# Mutating an antibody against PqqD

The target is coenzyme PQQ synthesis protein D (PqqD) from Desulfitobacteriaceae, or possibly one domain of it. The site spans strands and helices, combining hydrophobic side chains with acidic residues and lysines.

Target sequence: MIMRNKEILLNSIVERRKDLPVTEIDGEKVMMNMDKGKYYGMDAVGSRIWNLMEEKQSVDEIVQTLLDEYEVDLLTCQQEVLEFFNMLYNEKLLNLADAR

Starting antibody Fv: VH: EVQLQQSGPELVQPGASVKISCKTSGYPRLYNEMHWVKQSHGKSLEWIGGISPFTDETSYKQSFKDKATLTVDKSSSTAYMELNSLTSEDSAVYYCATLSLAYWGQGTLVTVSA VL: DILLTQSPAILSVSPGERVSFSCRASQSVDDYLHWFQQRINGSPRLLIEYASTLASGIPSRFSGSGSGTDFTLTINSVESEDIADYYCQQSYSEPYTFGSGTKLEIK

Computed backbone of the complex, before any changes:
């Protein structure tokens, strides 16, 4: 697969990988990417976003859920969520599905 | 955004030790191991080792196993590297980096004087 | 240890030219090959991760290709701000290793 200038957009459909070992310590998830043999941690907000990806949905839908749950403005929420998903994608922690 | 801030330059005598700090600031939604990299003047980059903030488990390149000691203090979001028994060959810039080396500190110059 | 061989040691090109940097690994690293830029007095900056993925904030004139043992970084139209040293790095297995670098000069 040739991937050039790939990035996650607001209309991207995302789904968490179900094959990663995950545990939780004090509201923060700790997981292992078996392909890389590396551990990753997420803070409380990152962990919430991970849980929201249990079923695939658009980044926009996740942003809307977080706006309902947190006191944050739209642009800040969009920017932080997009940055987080691009990090997950680049670390091979995320499945990208086709946009609808 | 995540930023790594390292402690300032060190001028030390041979045989001394130095402890370099690397503080993470910002909101680390995703985080993993902290890595340390050496760069001698005019030379390429050399991986020293890494430390897991989850288990405190360390890994080292064999040539640094008796030279460097990596630790983390989770409460202050600060990683440390101690270099012992310094010689002129240890004079270099030392970097911390994380998230598969996507985020780098500004570097810490260590100069070991004769 | 996985050896990364970069060639050539120095590239000297005119502004606007297309330039390619080569990195060869002593064994397969799959796509766990990354590219960094280091300007004079600067920290390394991630350009390309996992062989071909453009890092956040990096101009689209940079691209990467390859897998296994043979990797290429390409700048499709060199600009003066691209004067720097370029390194490949593998994260396939510890110890992580870097290539010796290729210096880009502008004529």
């Amino acid at each position: 697969m040739i991937m050039r200038n790939k990035e996650i957009l607001l209309n991207s459909i995302v789904e968490r990988r179900k094959d990663l070992p995950v545990t939780e310590i004090d509201g923060e998830k700790v997981m292992m990417n078996m392909d890389k043999g590396k551990y990753y941690g997420m803070d409380a907000v990152g962990s919430r976003i991970w849980n929201l990806m249990e079923e695939k949905q658009s980044v926009d839908e996740i942003v809307q859920t977080l706006l309902d749950e947190y006191e944050v403005d739209l642009l800040t929420c969009q920017q932080e969520v997009l940055e987080f998903f691009n990090m997950l994608y680049n670390e091979k922690l995320l499945n990208l599905a086709d946009a609808r | 955004e995540v930023q790594l801030q390292q402690s300032g330059p060190e001028l030390v005598q041979p045989g001394a030790s130095v402890k370099i700090s690397c503080k993470t600031s910002g909101y680390p939604r995703l985080y993993n191991e902290m890595h340390w990299v050496k760069q001698s003047h005019g030379k390429s980059l050399e991986w020293i080792g890494g430390i897991s903030p989850f288990t405190d488990e360390t890994s080292y390149k064999q040539s640094f196993k008796d030279k460097a000691t990596l630790t983390v203090d989770k409460s202050s979001s600060t990683a440390y590297m101690e270099l012992n028994s310094l010689t002129s060959e240890d004079s270099a810039v030392y970097y911390c980096a994380t998230l598969s080396l996507a985020y780098w500190g500004q570097g810490t110059l260590v100069t070991v004087s004769a | 240890d996985i050896l990364l061989t970069q060639s050539p040691a120095i590239l000297s090109v005119s502004p606007g030219e297309r330039v390619s940097f080569s990195c060869r690994a002593s064994q397969s690293v799959d796509d766990y090959l990354h590219w960094f830029q280091q300007r004079i007095n600067g920290s390394p900056r991630l350009l390309i991760e996992y062989a071909s993925t453009l890092a956040s904030g990096i101009p689209s004139r940079f691209s990467g290709s390859g897998s296994g043992t043979d990797f290429t970084l390409t700048i499709n139209s060199v600009e003066s701000e691209d004067i720097a040293d370029y390194y490949c790095q593998q994260s396939y297995s510890e110890p992580y290793t870097f290539g010796s670098g290729t210096k880009l000069e502008i004529k």

All structures and outcomes here are computed predictions, not laboratory measurements. H: and L: mark the antibody's heavy and light chains, each numbered sequentially; unprefixed residues belong to the target. Each mutant is made from, and compared with, the best design so far, called the reference.

## H:S100N/L:D31S/L:E49Q

H:Ser100 hydrogen-bonds to Lys36 and Glu91, L:Asp31 grazes Lys92, and L:Glu49 touches Asn90 near the like-charged Glu91. What do these mutations mean for binding?

Greatly reduced binding is predicted. The antibody sits differently, with H:Asn100 and L:Gln49 hydrogen-bonding to Gln79. Any relief of charge repulsion apparently fails to compensate.

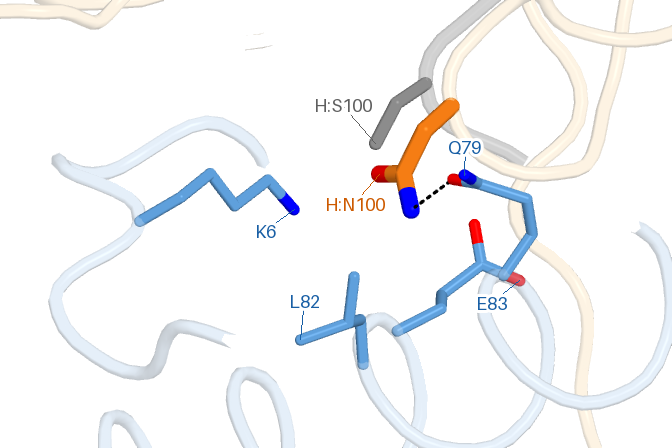
H:S100N, with the old binder laid onto the new pose, shows the old side chain in gray, the new in orange, and target Lys6, Gln79, Leu82 and Glu83 in blue. The close-ups each come from a single predicted structure, whose polar contacts are dashed; the text counts only contacts that most of the models share.

## H:E33I/H:P53V/H:F54T/H:L99T

H:Glu33 pairs with Lys38, and H:Phe54 covers Val30, Tyr39, Tyr40 and Gly41. H:Leu99 brushes Met87 and Glu91; H:Pro53 makes no lasting contact. How does this mutant compare?

It probably falls far below the reference. No reliable pose emerges, perhaps because a salt bridge and hydrophobic cover are removed together.

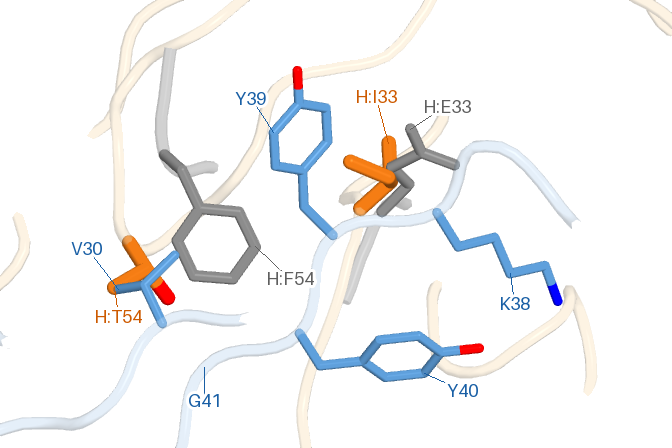
H:F54T/H:E33I with Val30, Lys38, Tyr39 and Tyr40.

## H:L30S/L:E49N

H:Leu30 nestles among Tyr40, Met42, Phe84, Met87, Leu88 and Leu93, while L:Glu49 touches Asn90. Does this pair weaken or strengthen association?

It is predicted to weaken it. In a different pose, H:Ser30 only grazes Asp43, and L:Asn49 Gln79. Serine is probably too small and polar for the hydrophobic pocket.

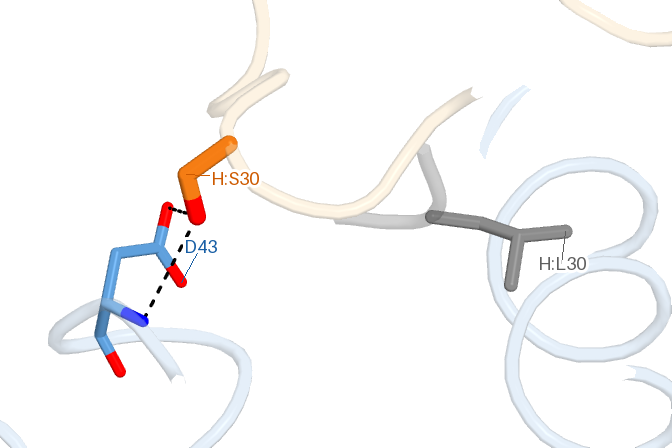
H:L30S with Asp43, the old binder laid onto the new pose.

## H:L30F/H:Y31N/H:N32D/H:E33I

H:Leu30 fills that pocket, H:Tyr31 hydrogen-bonds to Glu28 and the Gly41 backbone, H:Asn32 touches Tyr40, and H:Glu33 pairs with Lys38. Should this combination be avoided?

Yes, predicted binding drops sharply. The pose is uncertain, plausibly because so much of the contacting CDR-H1 loop changes at once.

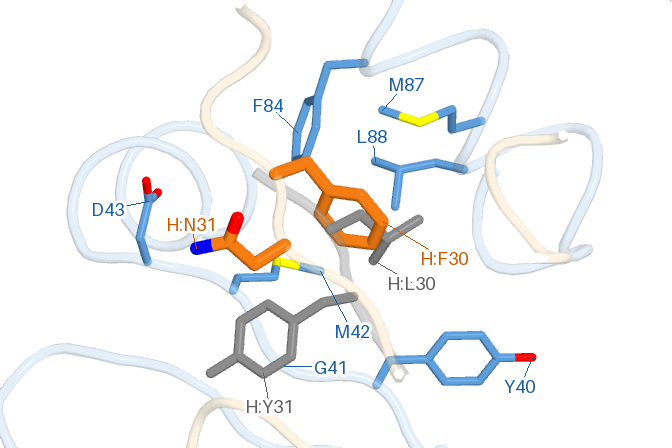
H:L30F/H:Y31N with Tyr40, Gly41, Met42 and Phe84.

## H:R29Y/H:Y31H/H:L99I/L:Y96F

H:Arg29 forms salt bridges with Asp43 and Glu80. H:Tyr31 hydrogen-bonds to Glu28 and L:Tyr96 to Lys38, while H:Leu99 skims Met87 and Glu91. Would you expect these mutations to help?

No, they should greatly hinder engagement. No dependable pose results. Tyrosine lacks arginine's charge and phenylalanine lacks tyrosine's hydroxyl, either of which may matter.

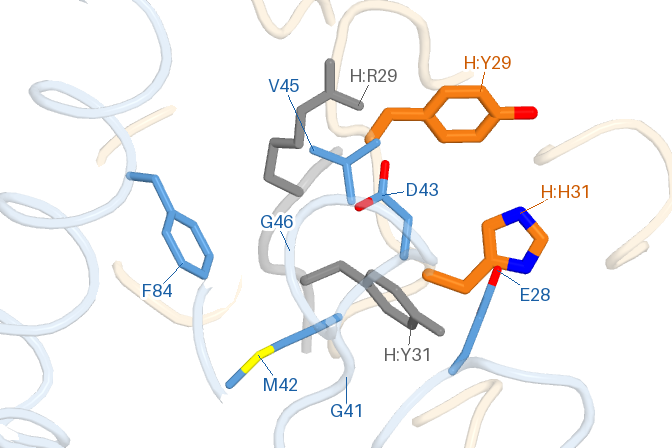
H:R29Y/H:Y31H laid onto the earlier pose, with Glu28, Gly41, Asp43 and Phe84.

## H:N32Y/L:Y50F/L:Y96F

H:Asn32 rests on Tyr40; L:Tyr50 and L:Tyr96 hydrogen-bond to Lys36 and Lys38, respectively. Does this mutant retain less affinity?

Yes, it is predicted to retain far less. Its placement is unresolved, so the missing hydroxyls are only a possible cause.

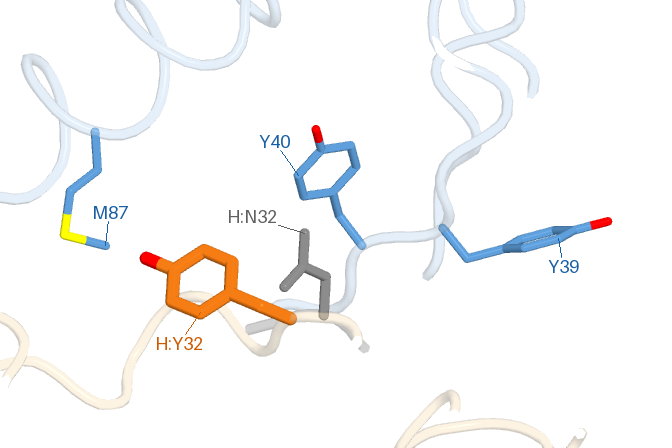
H:N32Y with Tyr39, Tyr40 and Met87.

## H:Y31K/L:Y96L

H:Tyr31 bonds to Glu28 and lies against Gly41 and Met42; L:Tyr96 bonds to Lys38. What happens to binding?

Predicted binding is reduced. H:Lys31 keeps the Gly41 backbone bond and pairs with Glu28, but leaves Met42. L:Leu96 loses Lys38, and H:Ser100 its Lys36 bond. These losses seem to outweigh the new salt bridge.

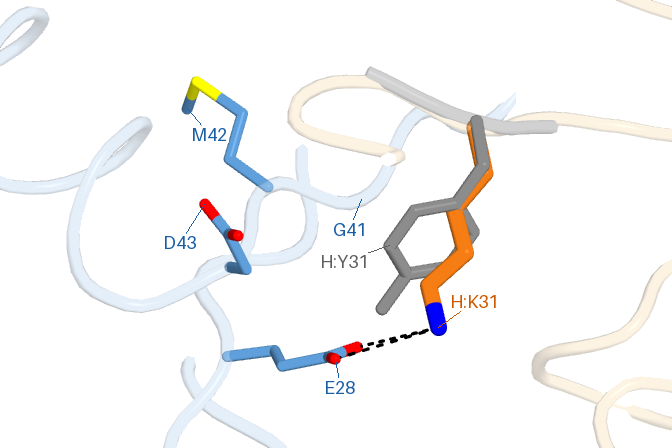
H:Y31K with Glu28, Gly41 and Met42.

## H:F54H/L:Y32A

H:Phe54 covers the strand patch around Val30, and L:Tyr32 bonds to the Asp35 backbone. How does this pair fare against the reference?

It probably underperforms. H:His54 touches only Val30, L:Ala32 has no stable partner, and some contacts with Lys36, Asn90 and Lys92 disappear. Histidine may be too polar for this patch.

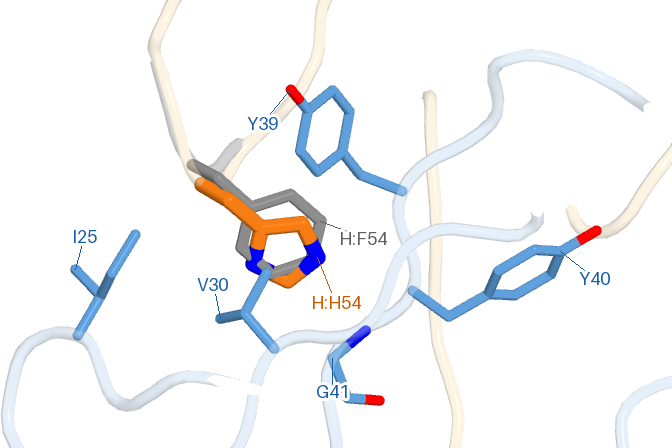
H:F54H with Ile25, Val30, Tyr39 and Tyr40.

## H:Y103E/L:E94M

H:Tyr103 leans on Met87; L:Glu94 has no regular partner. Is association weakened or strengthened?

Neither, by prediction. H:Glu103 grazes Met87 and L:Met94 stays free. Elsewhere, gains such as an H:Glu1 backbone bond to Glu80 and H:Tyr27 touching Asp43 may offset losses, including the Lys38 salt bridge. The starting design remains the reference.

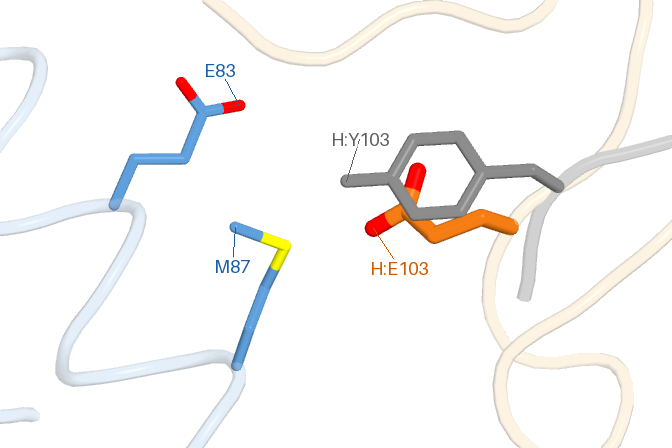
H:Y103E with Glu83 and Met87.

## H:F54N/L:Y32R/L:T53Q

H:Phe54 covers the strand patch, L:Tyr32 bonds to Asp35, and L:Thr53 brushes Met3 and Lys6. Is this set one to avoid?

Yes, modelled binding falls steeply. No clear pose forms; asparagine is plausibly a poor substitute for a hydrophobic ring.

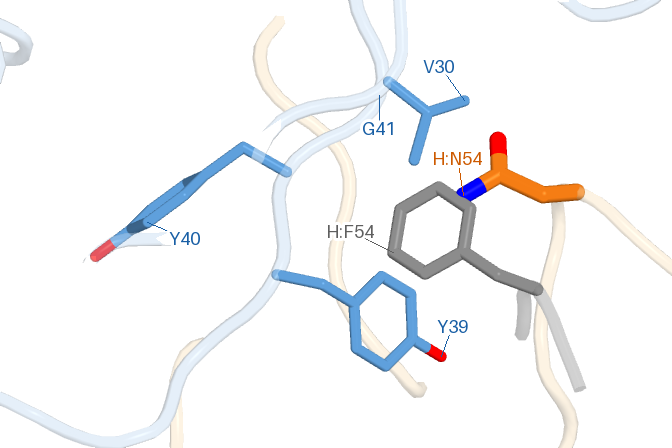
H:F54N with Val30, Tyr39 and Tyr40.

## H:L30F/H:F54D

H:Leu30 occupies the pocket by Phe84, and H:Phe54 the patch by Val30. Should these mutations aid engagement?

No, they should hinder it severely. The pose is unreliable, but phenylalanine might crowd the pocket while aspartate puts charge against a largely nonpolar surface.

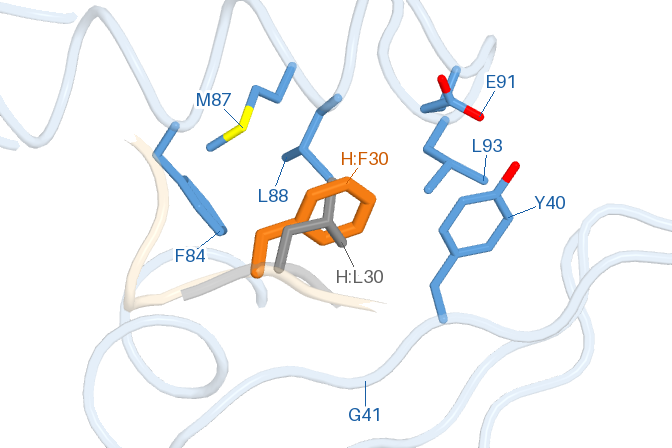
H:L30F with Tyr40, Phe84, Met87, Leu88 and Leu93.

## H:Y31W/H:N32V

H:Tyr31 contacts Glu28, Gly41 and Met42, and H:Asn32 touches Tyr40. Is less affinity retained?

Yes, far less is expected. H:Trp31 keeps Gly41 but loses Glu28 and Met42, while H:Val32 still touches Tyr40. H:Glu33 and L:Tyr96 release Lys38, suggesting that the altered loop disturbs its neighbors.

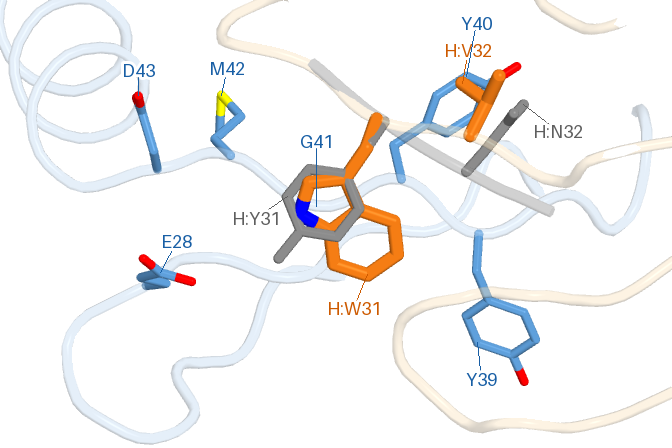
H:Y31W/H:N32V with Glu28, Tyr40, Gly41 and Met42.

## H:Y27K/H:F54I

H:Tyr27 makes no lasting contact, while H:Phe54 covers Val30 and Tyr39 through Gly41. What is the consequence for binding?

Enhanced binding is predicted, and this mutant becomes the reference. H:Lys27 forms a salt bridge with Glu28 and touches Asp43. H:Ile54 keeps Val30, Tyr39 and Tyr40, and H:Thr55 now meets Tyr39. The gain may come from adding complementary charge while preserving hydrophobic cover, though neither mutation is tested alone.

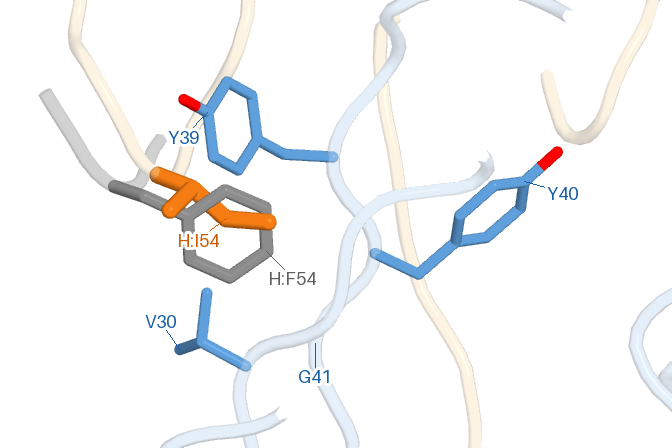
H:F54I with Val30, Tyr39 and Tyr40.

## H:R29V/H:Y31M/H:N32M/L:L54S

H:Arg29 pairs with Asp43 and Glu80, H:Tyr31 bonds to Glu28, H:Asn32 touches Tyr40, and L:Leu54 contacts Asn5. How does this mutant measure up?

It probably trails the reference badly. Backbone bonds survive, L:Ser54 keeps Asn5, and H:Met32 adds Glu91. However, H:Val29 cannot form salt bridges, and H:Met31 and H:Lys27 both lose Glu28. Releasing these acidic residues likely explains the drop.

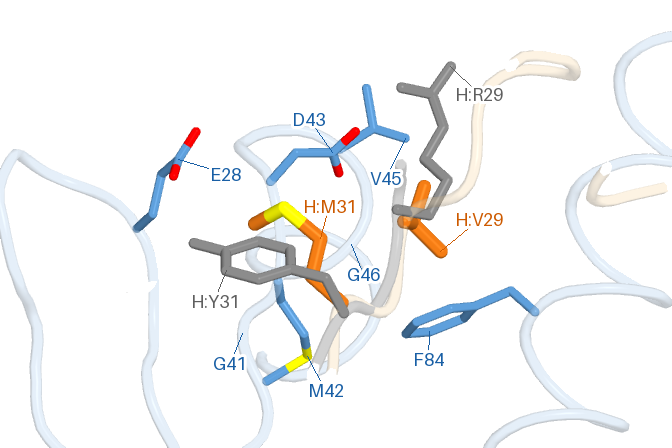
H:R29V/H:Y31M with Glu28, Gly41, Asp43 and Phe84.

## H:K27Y/H:I54V/H:E57K/H:L99S

H:Lys27 pairs with Glu28, H:Ile54 covers the strand patch, H:Leu99 now rests on Glu91, and H:Glu57 has no stable partner. Does association weaken or strengthen?

It weakens greatly in the prediction. H:Tyr27 and H:Ser99 lose contact, H:Val54 reaches only Val30, and H:Lys57 grazes Tyr39. The missing salt bridge and thinner packing probably outweigh new light-chain contacts with Asn90 and Lys92.

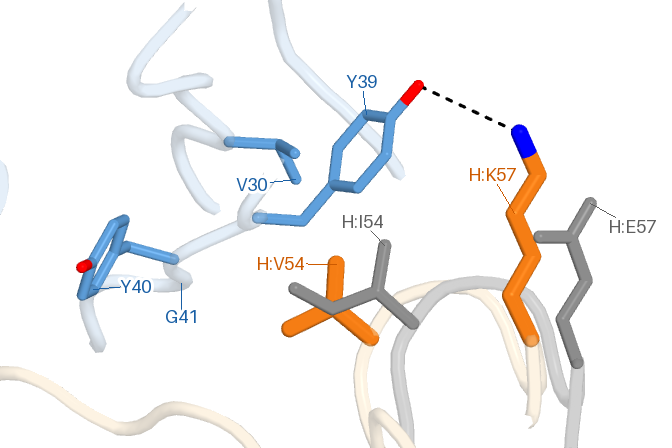
H:I54V/H:E57K with Val30, Tyr39 and Tyr40.

## H:N32W/H:L99S/L:Y92N

H:Asn32 touches Tyr40, H:Leu99 touches Glu91, and L:Tyr92 makes no persistent contact. Should these mutations be avoided?

No, they boost predicted binding, giving a new reference. H:Trp32 spans Tyr40 and Glu91, while H:Ser99 and L:Asn92 stay unengaged. The pose shifts: H:Arg29 reaches Gly46 and light-chain hydrogen bonds form with Glu91 and Asn5, while H:Tyr31 loses its Glu28 bond and H:Ser100 its Glu91 bond. The broad indole may improve packing, perhaps using room left by H:L99S.

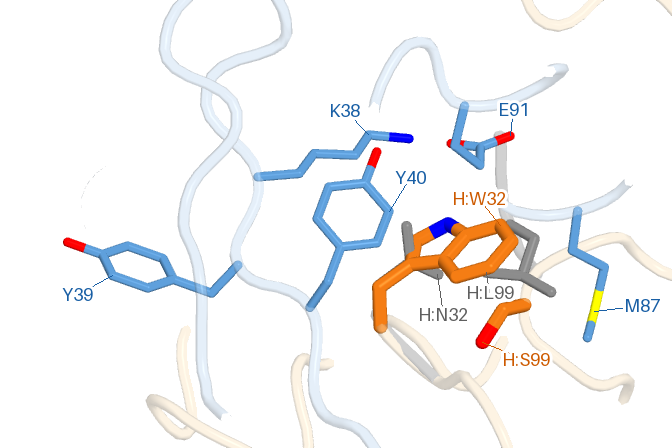
H:N32W/H:L99S with Tyr40, Met87 and Glu91.

## H:D56G/H:T58A/H:L101K/H:A102P

H:Asp56 and H:Thr58 in CDR-H2, and H:Leu101 and H:Ala102 in CDR-H3, all lack lasting target contacts. Does this mutant hold less affinity?

No, it is predicted to hold more and becomes the reference. Of the new residues, only H:Lys101 engages, forming a salt bridge with Glu83. This may outweigh losing the light-chain bonds to Glu91 and Asn5, although the other mutations could affect loop shape.

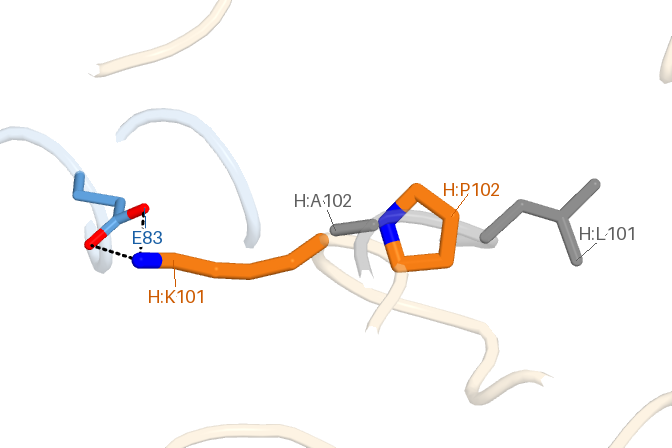
H:L101K/H:A102P with Glu83, the old binder laid onto the new pose.

## What PqqD wants from a binder

The best design combines H:Y27K/H:F54I, H:N32W/H:L99S/L:Y92N and H:D56G/H:T58A/H:L101K/H:A102P. It is predicted to bind far better than the start, with a confidently modelled interface.

Final sequence: VH: EVQLQQSGPELVQPGASVKISCKTSGKPRLYWEMHWVKQSHGKSLEWIGGISPITGEASYKQSFKDKATLTVDKSSSTAYMELNSLTSEDSAVYYCATSSKPYWGQGTLVTVSA VL: DILLTQSPAILSVSPGERVSFSCRASQSVDDYLHWFQQRINGSPRLLIEYASTLASGIPSRFSGSGSGTDFTLTINSVESEDIADYYCQQSNSEPYTFGSGTKLEIK

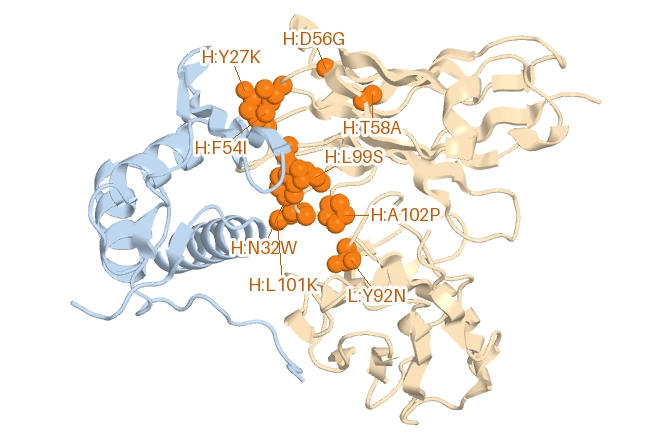
The final complex, with the target pale blue, the binder pale orange and side chains changed from the start as orange spheres.

The predictions favor an interface carried by CDR-H1: H:Leu30 in the hydrophobic pocket, H:Arg29 and H:Tyr31 bonding backbone to backbone with Asp43 and Gly41, and H:Trp32 across Tyr40 and Glu91. In CDR-H2, they favor a sizeable hydrophobic side chain, H:Ile54 or H:Phe54, over Val30, Tyr39 and Tyr40.

Around this core they favor complementary charges: H:Lys27 for Glu28, H:Arg29 for Asp43 and Glu80, H:Lys101 for Glu83, and H:Glu33 for Lys38, which also bonds to the L:Tyr96 hydroxyl.

They disfavor mutants that replace H:Arg29, H:Leu30, H:Tyr31, H:Glu33 or L:Tyr96, or put a small or polar residue at H:54. Because mutations always come in groups here, each single-position preference remains an inference.